# A minibinder for a bacterial HTH cro/C1-type domain-containing protein

The binder covered a surface of the target, a bacterial HTH cro/C1-type domain-containing protein, that ran from a helix with acidic and hydrophobic side chains, across an extended loop, to a second helix and the C-terminal region. Structures and effects alike came from computation, not experiment.

Target sequence: MSFELVVKNGKTFALVPVTEYEDALAEMELHDDLRTFAAAKARLDAGEDEAIPLSIVTRRLSGENPVKIWREYRQITQEQLAQTSGVSRGMIGGIEAGHKQAGVATLKKLATALKCDFGNLA

Starting binder, 67 residues: RRTLRERFEAFIRAVESGAPPEELREAAIRFVAEVARLSGPRLGIDEESLKAELGPEAAERVIEALR

All replacements were in the binder. Each mutant was made from and compared with the parent, the best design up to that point.

## Helix 2 and the surrounding helices

With I29L and L66V in place, the binder was predicted to underperform the parent. Leu29 kept the contacts of Ile29 with target Leu34 and Phe37 and added Asp33. In helix 4, however, Val66 lost the contact Leu66 had made with target Phe37, probably because it was too short.

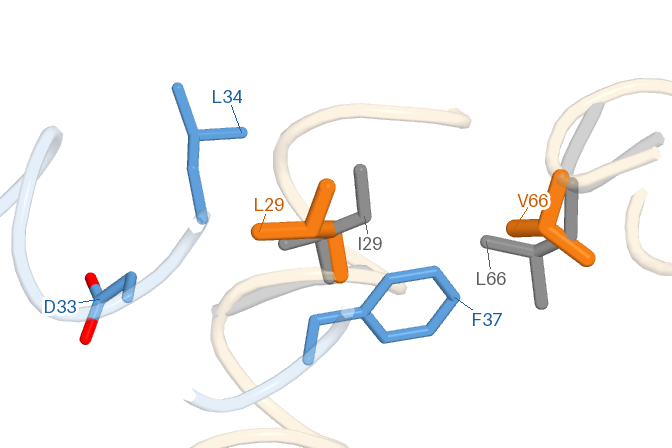
I29L and L66V near target Asp33, Leu34 and Phe37, with old side chains gray, new ones orange and target residues blue. In every panel, a dashed line is a polar contact in that particular model; the text follows the consensus of the predictions, so the two can differ.

Under F31P and A33E, computed affinity fell sharply, and no reliable binding mode emerged. In helix 2, Phe31 had rested on target Leu54 and Val57, and Ala33 on target Asp33 and Thr36. Proline could have distorted the helix, while glutamate could have been repelled by that aspartate.

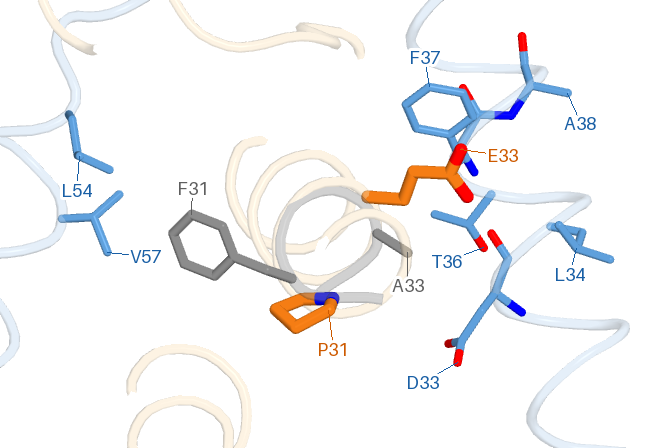
F31P and A33E overlaid on the parent's pose, near target Asp33, Thr36, Leu54 and Val57.

A33Q with G40L was predicted to reduce affinity greatly, again leaving the pose uncertain. Both enlarged small residues: Ala33 lay against the target's acidic helix, and the loop residue Gly40 grazed target Asp117. Crowding or lost loop flexibility could have been responsible.

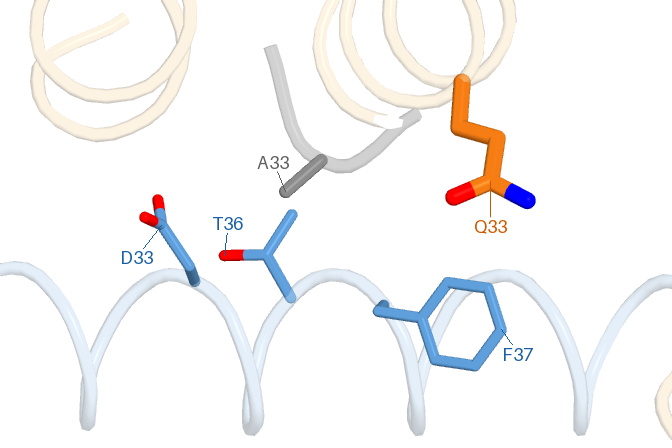
A33Q overlaid on the parent's pose, near target Asp33, Thr36 and Phe37.

For V32I and L50I, the predicted outcome was essentially no change in affinity. Ile32 met target Phe37 as valine had, and Ile50 in helix 3 gave up only a marginal contact with target Leu54. The parent was retained.

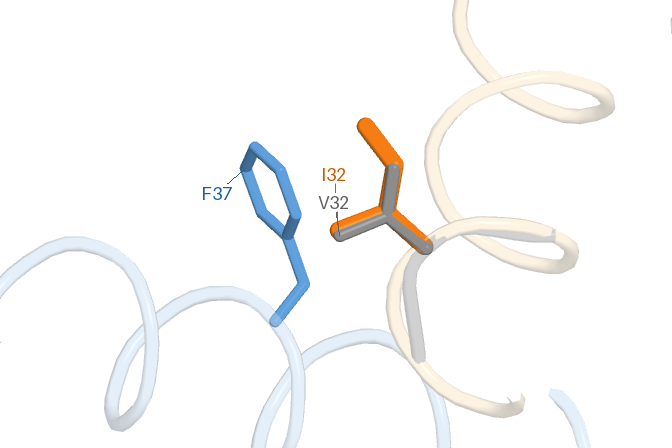
V32I beside target Phe37.

With R7Q and R30Y, the modelled binder appeared weaker than the parent. Both arginines, in helices 1 and 2, had formed salt bridges with target Glu29 and Asp33. Gln7 made no lasting contact, and Tyr30 lay against target Leu30 and Asp33, suggesting that packing could not substitute for positive charge here.

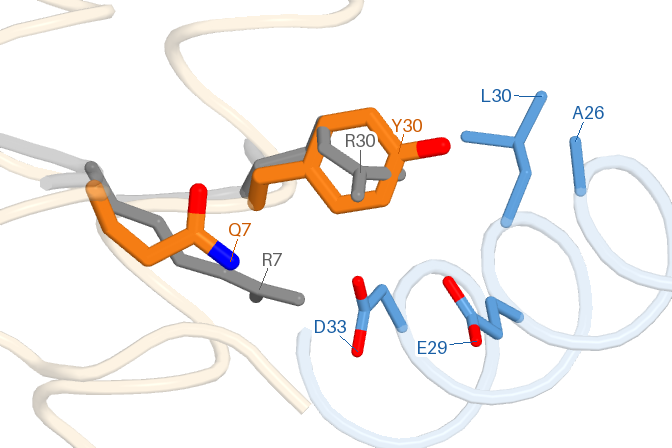
R7Q and R30Y near target Glu29, Leu30 and Asp33.

Under L4I and A33L, predicted affinity dropped steeply. Ile4 only brushed target Val57 and Leu61, against which Leu4 had packed. Leu33 reached target Phe37, but binder Arg7, Arg30 and Arg37 each lost an interaction with the acidic helix, as though the added bulk had displaced them.

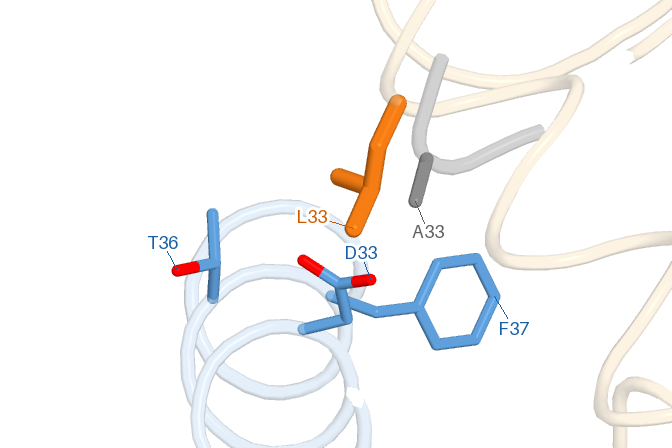
A33L near target Asp33, Thr36 and Phe37.

## The loop after helix 2 and nearby helical faces

R42F with G44S was predicted to enhance affinity, and this mutant became the parent. Arg42 had contacted target Asp49 and Asp117 but sat near the like-charged target Arg43. Phe42 instead settled against target Phe37, Ala40, Lys41 and Leu44, a largely nonpolar site suited to a ring, and its backbone hydrogen-bonded to target Glu50 and Ile52. Ser44 kept glycine's backbone bond to Ile52 but not that to Glu50. The new packing was the likelier benefit, although neither replacement was tested alone.

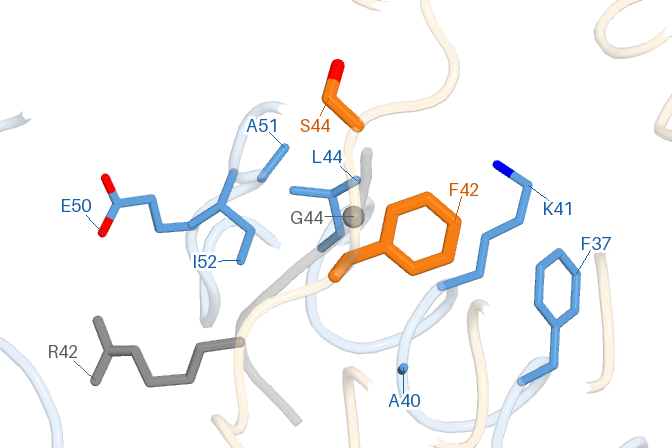
R42F and G44S near target Phe37, Ala40, Lys41, Leu44 and Ile52, with the old binder overlaid on the new pose.

For E26L and F31K, the prediction was a large loss of affinity, with no dependable pose. Glu26 had touched target Leu30. Lysine at 31 would have put a charge against target Leu54 and Val57, a plausible penalty where an aromatic ring had been.

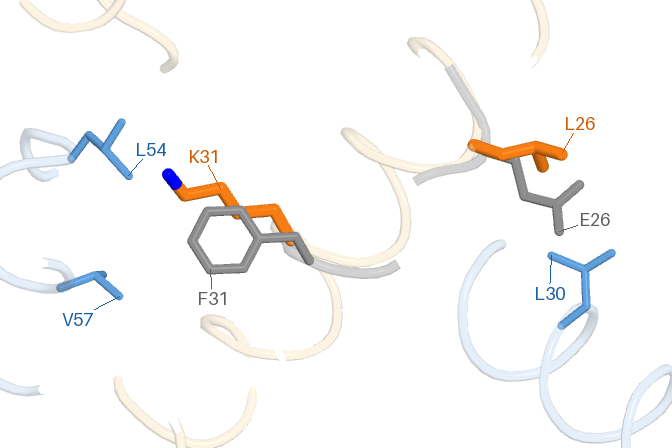
E26L and F31K overlaid on the parent's pose, near target Leu30, Leu54 and Val57.

With A36I and S39L, the binder was expected to fall far short of the parent and could not be placed with confidence. Near the end of helix 2, Ala36 had skimmed target Thr36 and Ala40, and the Ser39 backbone had bonded to target Asn120. The branched hydrophobic side chains may have fitted poorly, but the contacts gave no clear cause.

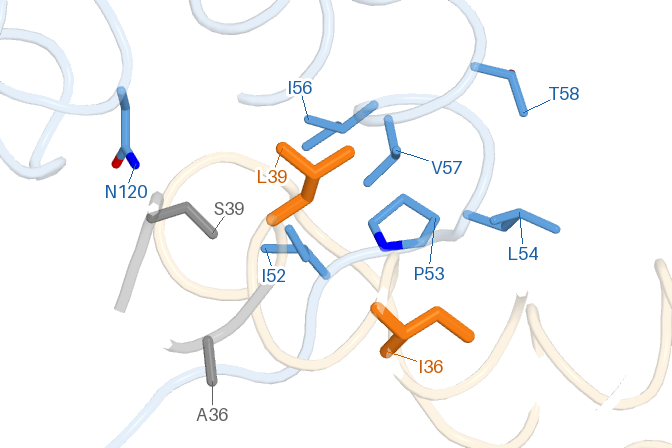
A36I and S39L overlaid on the parent's pose, with target Ile52, Val57 and Asn120.

Under F8V and R37H, modelled affinity went down substantially. Val8 still touched target Leu61 but, unlike phenylalanine, missed Thr58. His37 hydrogen-bonded to target Asp32 and Thr36 but lacked arginine's salt bridges to Asp32 and Asp33. Lost size and lost charge probably both counted.

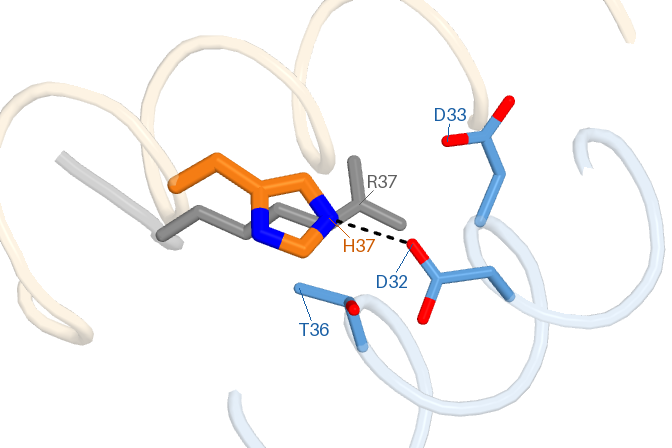
R37H near target Asp32, Asp33 and Thr36.

S39T with P41N was predicted to improve affinity, and both were carried forward. Thr39 kept the backbone bond to target Asn120 and also packed against it. Asn41 retained proline's contact with target Ile52 while hydrogen-bonding to Asn120 and the backbone of Glu50. Its amide apparently satisfied polar groups that a proline side chain could not.

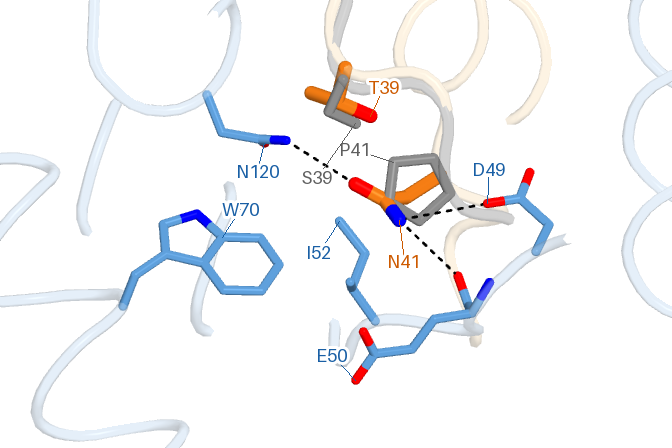
S39T and P41N near target Glu50, Ile52 and Asn120.

For V35L and A36Y, the predicted outcome was a gain of affinity, giving a new parent. Leu35 extended valine's contact with target Val57 to include Ile52. Where alanine had hardly reached the target, Tyr36 lay on Ala40 and hydrogen-bonded to Arg43 and Asp49. A ring tipped with a hydroxyl seemed well matched to this mixed surface.

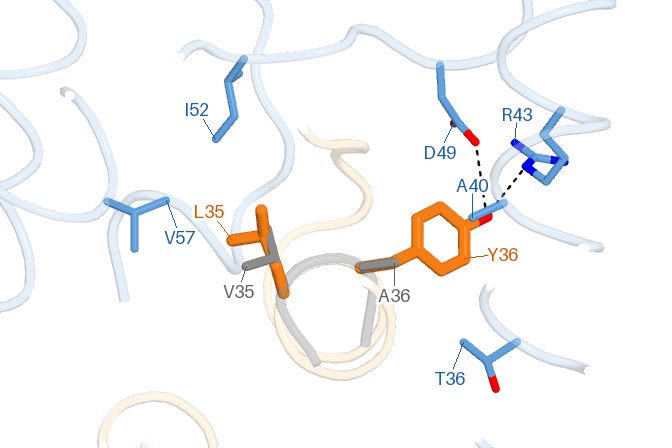
V35L and A36Y near target Ala40, Arg43, Asp49, Ile52 and Val57.

## The length of helix 2 and the chain ends

With I29M and A33I, the binder was predicted to bind less well than the parent. Met29 kept target Phe37 but lost Leu34. Ile33 added a contact with Phe37, while binder Arg7 lost its salt bridge to target Glu29. As with Leu33, extra bulk may have disturbed the neighboring charged contacts.

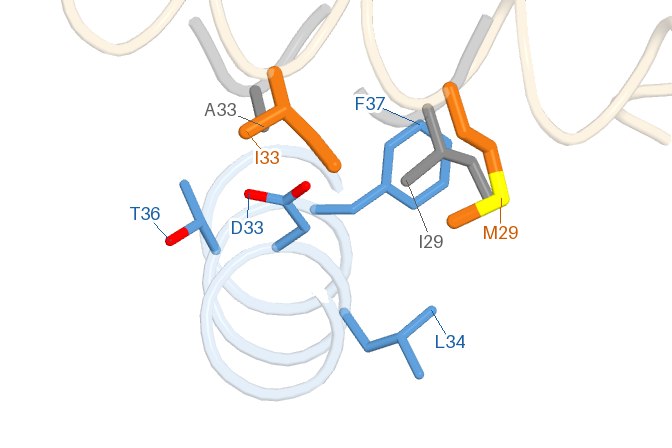
I29M and A33I near target Asp33, Leu34, Thr36 and Phe37.

Under F31V and F42M, computed affinity declined. Val31 no longer reached target Leu54 or Val57. Met42 stayed in the phenylalanine's site but lost target Lys41, Ala51 and the backbone bond to Glu50. Both sites appeared better filled by a ring.

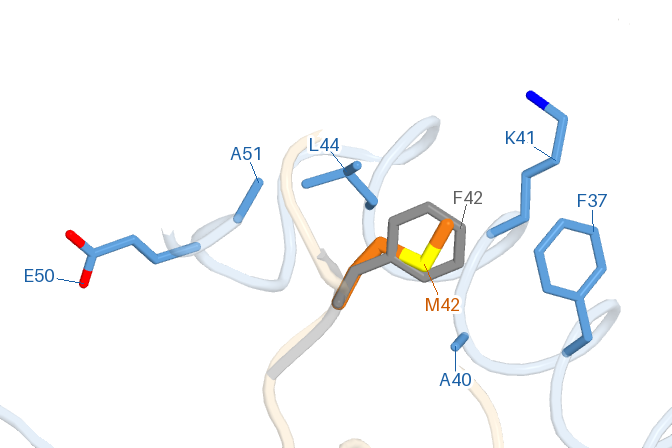
F42M near target Phe37, Ala40, Lys41, Leu44 and Ala51.

L35F with Y36W was predicted to reduce affinity. Phe35 met target Ile52 and Val57 as leucine had. Trp36 packed against target Thr36, Ala40 and Arg43 but lacked tyrosine's hydrogen bonds, and binder Asn41 lost its bond to target Glu50. The larger rings evidently did not make up for these polar contacts.

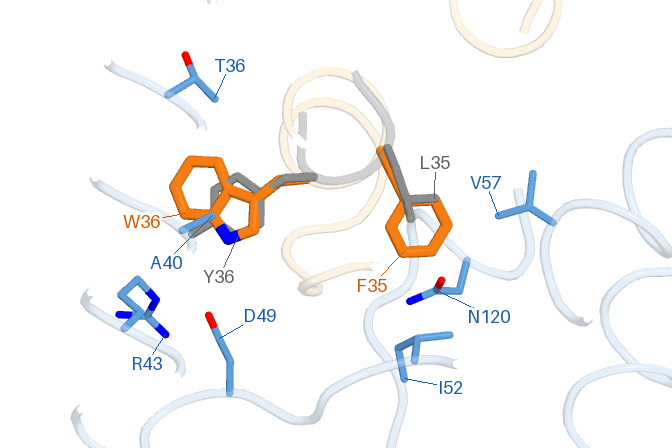
L35F and Y36W near target Ala40, Arg43, Asp49, Ile52 and Val57.

For R1N and V32K, a large loss of affinity was predicted. Asn1 removed a positive charge near target Arg60, but also arginine's bond to the backbone of target Ala122. Lys32 still touched target Phe37. The contacts explained the size of the loss poorly, though burying a charge where valine and isoleucine had been tolerated was a possible cause.

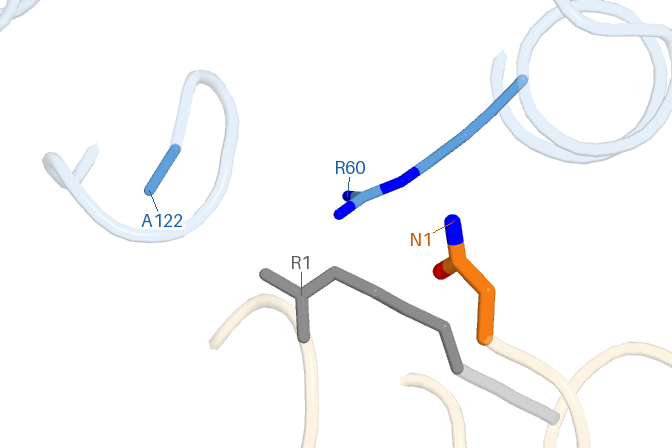
R1N near target Arg60 and Ala122.

With L35I and L66E, the modelled binder appeared much weaker than the parent. Ile35, like the original valine, reached target Val57 but not Ile52, perhaps because it branched closer to the backbone. Glu66 lost leucine's contact with target Phe37 and put a charge at a hydrophobic position.

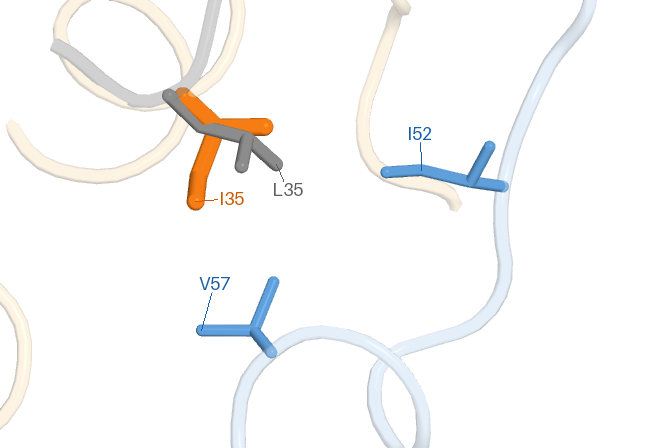
L35I near target Ile52 and Val57.

Under N41P and F42R, predicted affinity fell markedly. Both restored starting residues, which now only grazed the target. The hydrogen bonds of Asn41 and the packing of Phe42 disappeared, and binder Leu35 lost target Ile52. This supported the importance of the loop pair without separating their contributions.

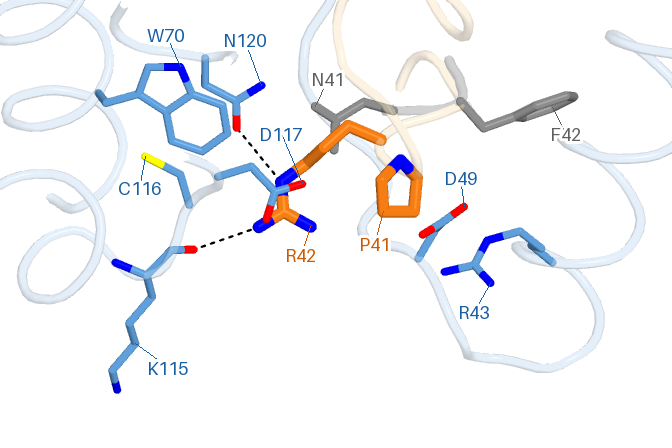
N41P and F42R near target Arg43, Asp49, Asp117 and Asn120, with the old binder overlaid on the new pose.

## The whole interface

The best design carried V35L, A36Y, S39T, P41N, R42F and G44S. It was predicted to bind far better than the starting binder, with a confidently modelled interface.

Final binder: RRTLRERFEAFIRAVESGAPPEELREAAIRFVAELYRLTGNFLSIDEESLKAELGPEAAERVIEALR

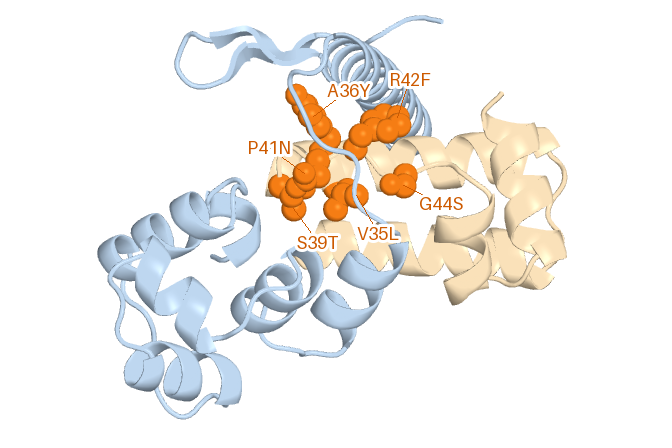
The final complex, with the target pale blue, the binder pale orange and side chains that differ from the start as orange spheres.

Because replacements came in pairs, preferences at single positions remained inferences. The predictions favored binder arginines at 7, 30 and 37 against target Glu29, Asp32 and Asp33, with a small alanine at 33. They favored phenylalanines at 8 and 31 and leucine at 35 against the hydrophobic target surface of Ile52, Leu54, Val57 and Leu61, and aliphatic residues at 29, 32 and 66 around target Phe37.

In and beside the binder's loop, they favored phenylalanine at 42 between target Phe37 and Leu44, tyrosine at 36 bonding to target Arg43 and Asp49, and threonine at 39 with asparagine at 41 beside target Asn120. Residues 42 and 44 also paired through their backbones with the target's loop. The predictions argued against enlarging position 33, neutralizing the arginines facing the acidic helix, shrinking the phenylalanines, and placing proline within helix 2 or charges on the hydrophobic contacts.